# Fitting a nanobody to a Dyella BON domain-containing protein

The nanobody covers one face of a helix, with the neighboring strand and loops, on a BON domain-containing protein from Dyella. This surface mixes charged, polar and hydrophobic side chains.

Target: MRLRMMAGLAIWVAGQALAFQAAPAPTHQAASQIHSSADAQLQASVRRAIANDASLSDAGHRVVVIVSDSAVVLRGRVQDDAEKSRIDMLVRSVSGVKEVTDELDVKQ

Starting nanobody: EVQLVESGGRLVRTGGSLRLSCAASGRTSSLIFMGWFRQAPGKEREVVAAINLSNGVTWHADFVKGRFTISRDNAKNTVYLQMNSLKPEDTAVYYCAAADKRFPNVAYSYWGQGTQVTVSS

All structures here are computer models, and the binding effects are predicted from them rather than measured. Numbering is sequential along each chain, not by antibody convention. Every mutation is in the binder, and each mutant is compared with the working design, the best so far.

## Ala107Glu

Ala107 in CDR3 rests against target Arg92 and makes backbone hydrogen bonds to it and Lys98. What does glutamate do here?

Prediction: Binding is computed to be much weaker, with no reliable pose. Nearby positive charges apparently do not ensure a fit for an acid.

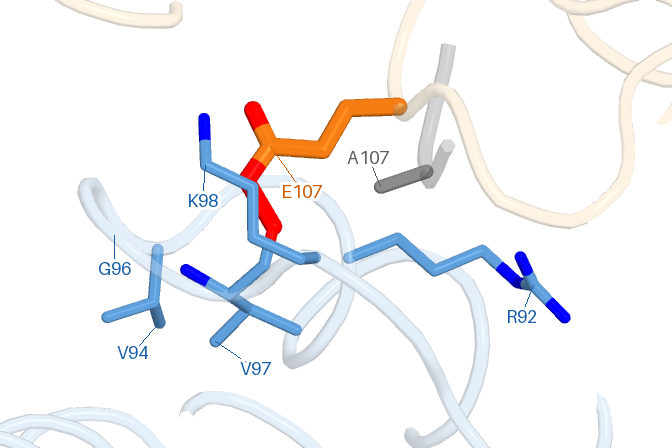
Ala107Glu, with the old side chain gray, the new one orange, and target residues including Arg92 and Lys98 blue. Only one of the repeated predictions is pictured each time, with dashes for its possible hydrogen bonds; the text goes by what most predictions agree on, which may be fewer bonds.

## Ala50Gly

Ala50 in CDR2 touches target Met89. What if it loses its methyl group?

Prediction: Glycine is expected to reduce affinity sharply. No dependable pose emerges, perhaps because the methyl supplies needed packing.

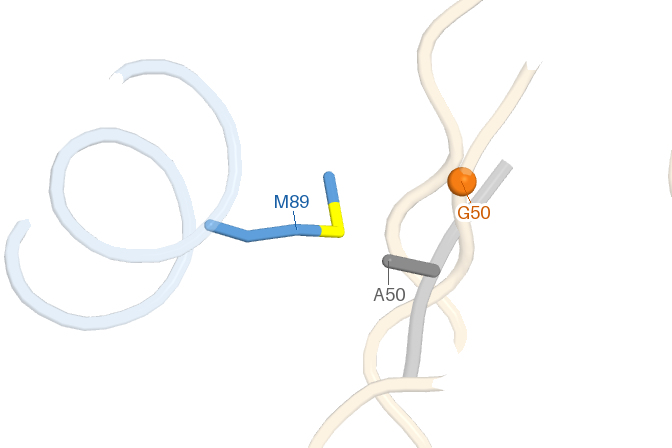
Ala50Gly beside target Met89.

## Ala50Lys

How does a long, charged lysine fare in place of that alanine against target Met89?

Prediction: Predicted binding is far weaker, and the pose is uncertain. A charge probably suits this hydrophobic contact poorly.

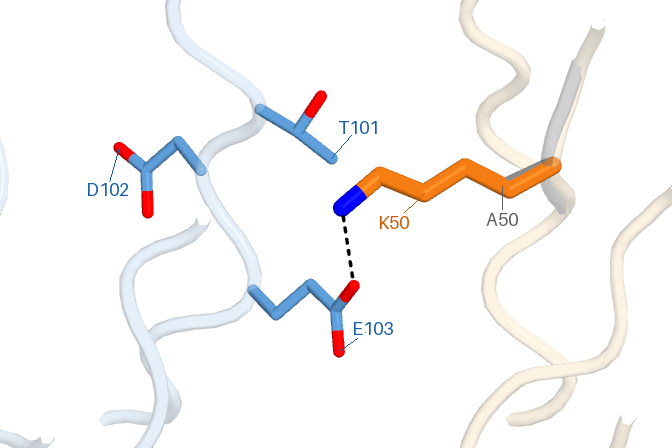
Ala50Lys near target Thr101, Asp102 and Glu103, with the old binder overlaid on the new pose.

## Asn52Asp/Pro104Asp

Asn52 in CDR2 hydrogen-bonds to target Ser85, while Pro104 in CDR3 grazes target Lys98, Glu99 and Val100. What if both become aspartate?

Prediction: The pair is computed to be highly unfavorable. The pose is unreliable, and neither mutation can be singled out.

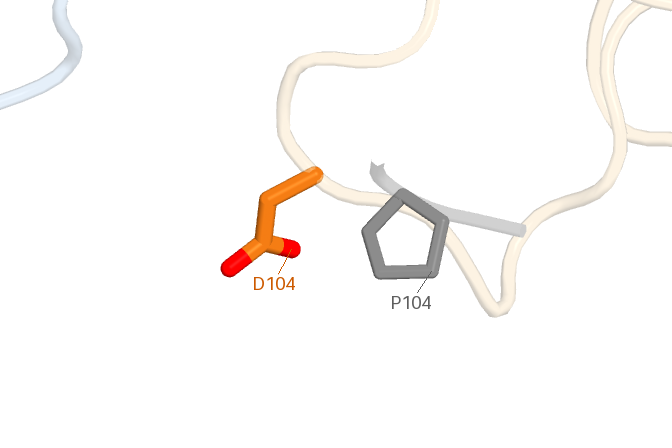
Pro104Asp in overlaid binders, with no target residue close enough to draw.

## Phe33Ala/Pro104Gly

Phe33 in CDR1 lies against target Asp88, Met89 and Arg92, and binder Pro104 skims the strand. What follows from shrinking both?

Prediction: This mutant comes out far behind in the prediction, without a convincing pose. Lost ring packing or a looser CDR3 could be responsible.

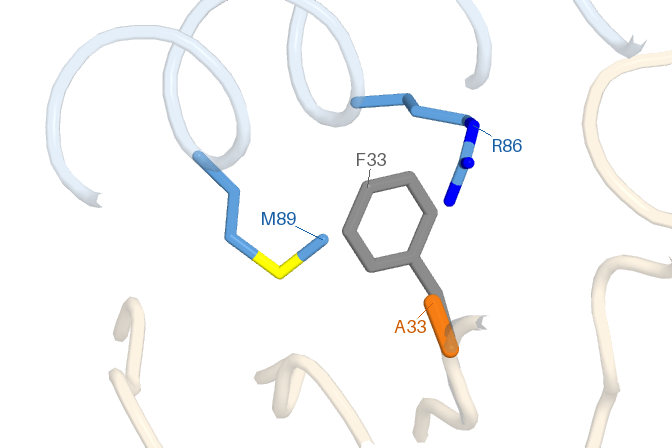
Phe33Ala in overlaid binders, near target Arg86 and Met89.

## Ile51Met/Ala107Tyr

Ile51 in CDR2 hardly reaches target Met89, while binder Ala107 bonds to target Arg92 and Lys98. How do methionine and tyrosine compare?

Prediction: Together they are predicted to impair binding. In a different pose, Tyr107 meets target Ser55, Leu56, Ala82, Glu83 and Arg86, while Met51 stays peripheral. The ring may not fit the original site, though its effect is not isolated.

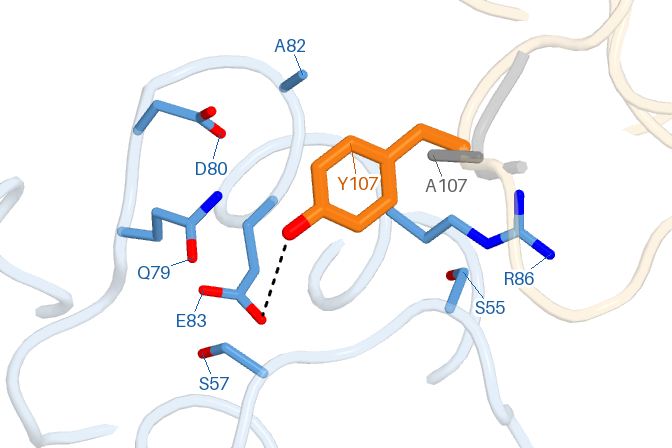
Ala107Tyr in overlaid binders, near target Ser55, Ala82, Glu83 and Arg86.

## Phe33Tyr/Asn52Asp

Binder Phe33 covers target Asp88, Met89 and Arg92, and binder Asn52 bonds to target Ser85. What do an added hydroxyl and an acid bring?

Prediction: Predicted binding is stronger, and this becomes the working design. Tyr33 keeps the ring's contacts and hydrogen-bonds to target Asp88. Asp52 retains the bond to target Ser85 and nestles against it and Met89. CDR3 gains backbone bonds to target Arg92 and Val100, although binder Val106 loses its bond to Lys98. The hydroxyl plausibly helps, but the credit belongs to the pair.

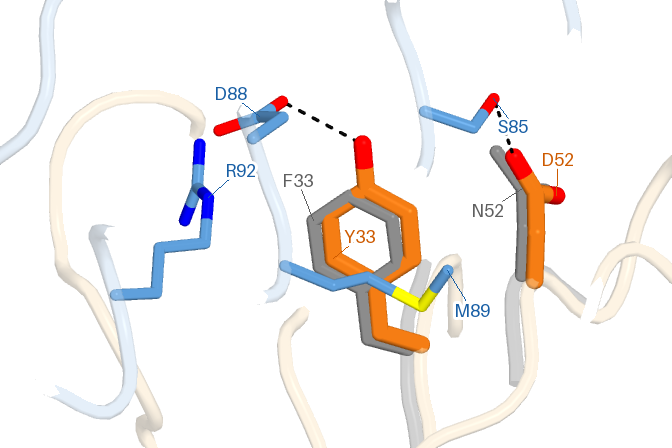
Phe33Tyr/Asn52Asp with target Ser85, Asp88, Met89 and Arg92.

## Ala107Ile

Binder Ala107 holds target Arg92 and Lys98 through its backbone. What does a branched side chain change?

Prediction: Expected affinity is about the same, so alanine stays. Ile107 keeps the Arg92 bond and contacts target Val97, Lys98 and Glu99, but backbone pairing with Lys98 and Val100 disappears. Gains and losses may cancel.

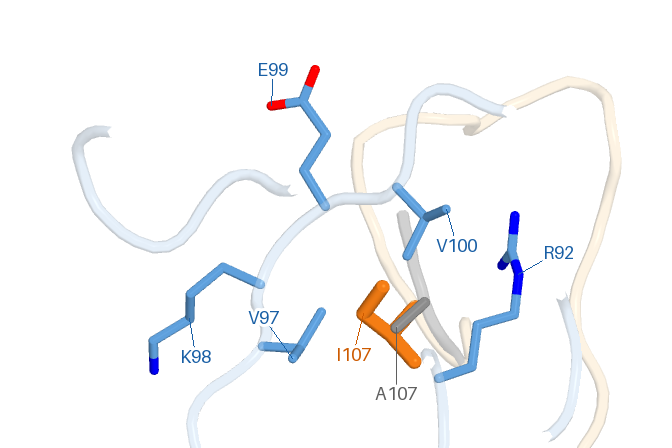
Ala107Ile with target Arg92 and Val97 through Val100.

## Ala107Phe

And if phenylalanine replaces this alanine beside target Arg92 and Lys98?

Prediction: It is predicted to impair binding severely. Phe107 still touches target Arg92 but loses its backbone bonds, suggesting that the ring unseats the loop.

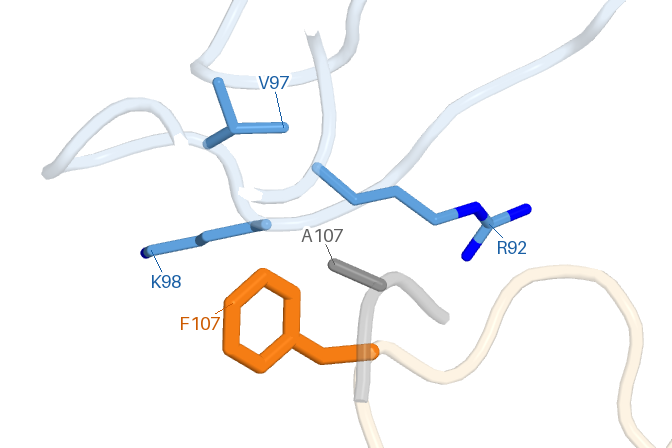
Ala107Phe with target Arg92, Val97 and Lys98.

## Tyr108Trp

Tyr108 in CDR3 leans on target Arg92. What does a larger ring system do?

Prediction: Tryptophan is expected to enhance affinity and is carried forward. It keeps that contact and adds a hydrogen bond to the Arg92 backbone, probably through its indole NH, which may explain the gain.

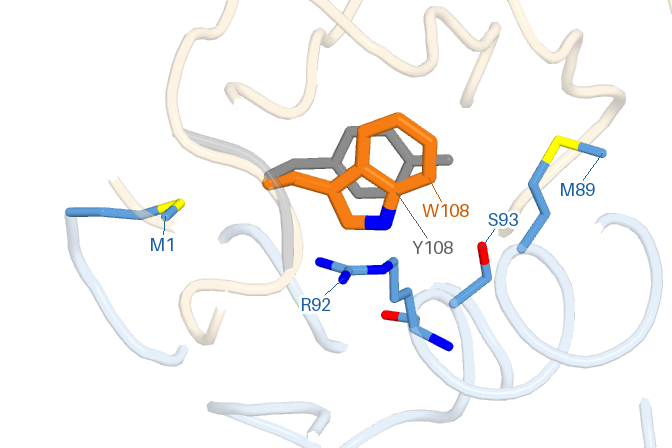
Tyr108Trp in overlaid binders, near target Met89, Arg92 and Ser93.

## Ala50Ile

Binder Ala50 sits against target Met89. How does more hydrophobic bulk fare?

Prediction: Isoleucine comes out behind in the prediction. It still touches Met89, but binder Trp59 loses its hydrogen bond to target Asp53. The extra bulk may displace neighboring contacts.

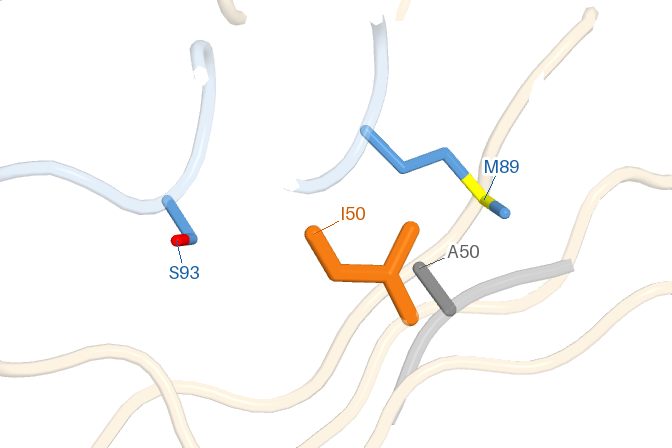
Ala50Ile with target Met89 and Ser93.

## Asn105Leu

Asn105 in CDR3 pairs with the backbone of target Val100 and hydrogen-bonds to Thr101. What happens with leucine?

Prediction: The mutation is computed to be unfavorable. Leu105 trades those bonds for contact with target Glu99, apparently a poor exchange.

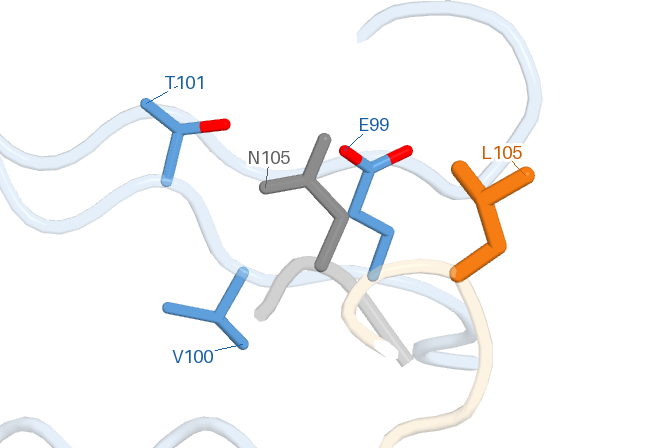
Asn105Leu with target Glu99, Val100 and Thr101.

## Tyr33Met

Binder Tyr33 bonds to target Asp88 and also touches Met89 and Arg92. What if flexible methionine takes over?

Prediction: Modelled binding weakens greatly. Met33 still reaches target Asp88 and Met89, but the missing hydrogen bond and Arg92 contact probably matter.

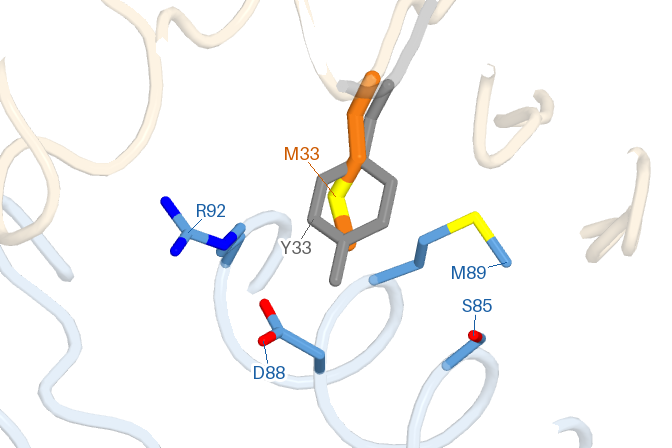
Tyr33Met with target Ser85, Asp88, Met89 and Arg92.

## Val57Leu

Val57 in CDR2 contacts target Ala82 and Ser85. What comes of lengthening it?

Prediction: A large drop in affinity is expected. Leu57 moves to target Arg86 and Met89, and binder Asp52 loses packing against target Ser85. These changes do not readily explain so large an effect.

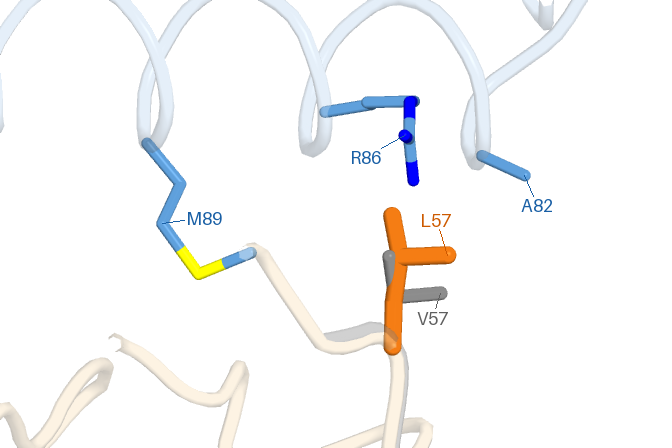
Val57Leu in overlaid binders, near target Ala82, Arg86 and Met89.

## Asp52Tyr

Binder Asp52 bonds to target Ser85 and touches Met89. How does tyrosine compare?

Prediction: It falls far behind in the prediction. Tyr52 merely rests on Ser85, while binder Val57 loses its contacts with target Ala82 and Ser85. The ring may crowd CDR2 away.

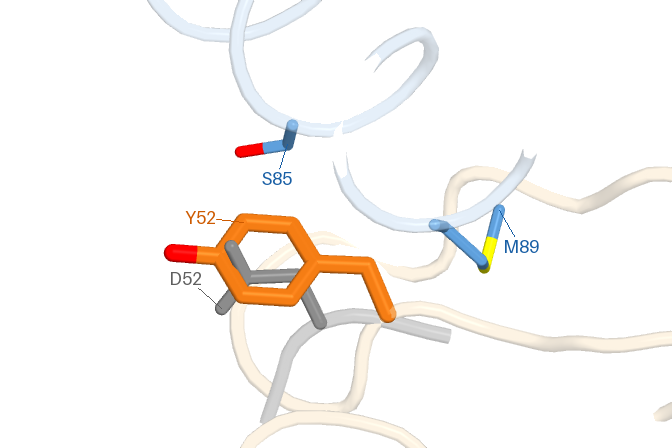
Asp52Tyr with target Ser85 and Met89.

## Ala107Trp

Binder Ala107, bonded to target Arg92 and Lys98, now precedes a tryptophan. What if it becomes one too?

Prediction: Predicted binding is much weaker. Trp107 touches target Arg92 without the backbone bonds, and binder Trp108 loses its packing there. Again, an aromatic ring seems too bulky.

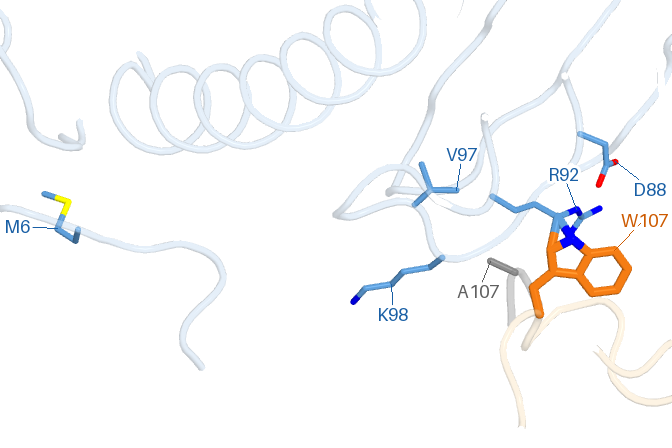
Ala107Trp near target Asp88, Arg92, Val97 and Lys98.

## Tyr33Lys/Trp108Leu

Binder Tyr33 and Trp108 both touch target Arg92, bonding respectively to Asp88 and the Arg92 backbone. What do lysine and leucine do instead?

Prediction: The pair is expected to reduce affinity greatly. The pose shifts, leaving Lys33 against target Asp88 and Met89, and Leu108 against Met89. Losing their hold on Arg92 is a likely cause, though each mutation's share is unknown.

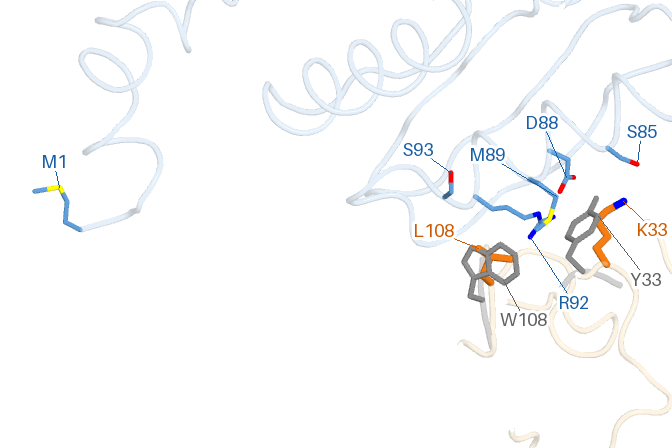
Tyr33Lys/Trp108Leu near target Asp88, Met89 and Arg92.

## Trp108Gln

Binder Trp108 lies on target Arg92 and bonds to its backbone. How does glutamine, another hydrogen-bond donor, fare?

Prediction: It is computed to be strongly unfavorable, with no trustworthy pose. The aromatic surface appears to be important.

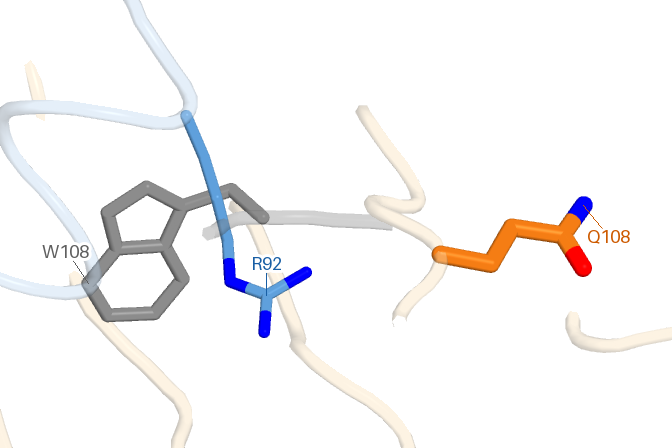
Trp108Gln in overlaid binders, near target Arg92.

## Val57Asp

Binder Val57 meets target Ala82 and Ser85. What does a negative charge do there?

Prediction: Aspartate is predicted to improve binding and joins the working design. Asp57 forms a salt bridge with target Arg86, and binder Tyr33 gains a bond to the backbone of target Ser85. These gains probably outweigh binder Asp52 losing its hold on Ser85.

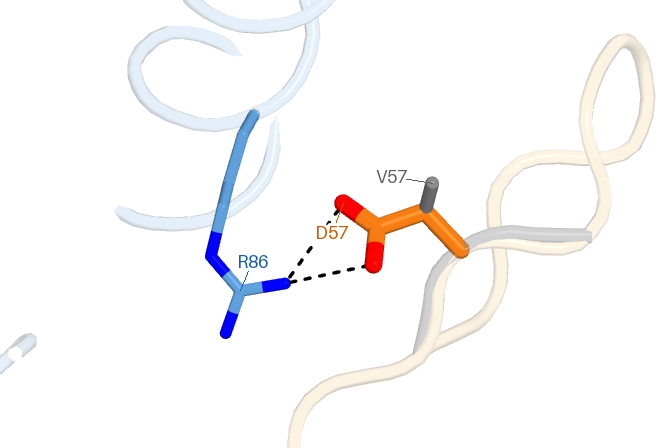
Val57Asp in overlaid binders, beside target Arg86.

## What this target wants

The best design carries Phe33Tyr/Asn52Asp/Val57Asp/Tyr108Trp. Its interface is modelled with confidence, and its predicted binding is far stronger than the starting nanobody's.

Final sequence: EVQLVESGGRLVRTGGSLRLSCAASGRTSSLIYMGWFRQAPGKEREVVAAIDLSNGDTWHADFVKGRFTISRDNAKNTVYLQMNSLKPEDTAVYYCAAADKRFPNVAWSYWGQGTQVTVSS

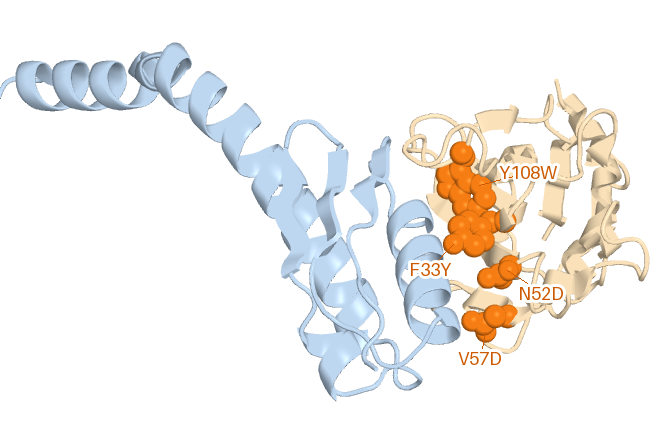
The final complex, with the target pale blue, the binder pale orange and the mutated side chains as orange spheres.

The predictions favor hydrogen-bonding aromatics around target Arg92: tyrosine at binder position 33, which also reaches target Asp88, and tryptophan at 108. In CDR2 they favor aspartate at 57 opposite target Arg86, with compact alanine at 50 and aspartate at 52 against target Met89, although Asn52Asp is never tested alone. Binder Val47 and Trp59 add packing around target Leu90 and Ser93 but are never varied.

CDR3 pairs its backbone with target Lys98 and Val100, with asparagine favored at 105 and alanine at 107, where isoleucine is also tolerated. The predictions argue against aromatics at 52 or 107, glutamate at 107, leucine at 57 or 105, shrinking or enlarging Ala50, and removing the rings at 33 or 108.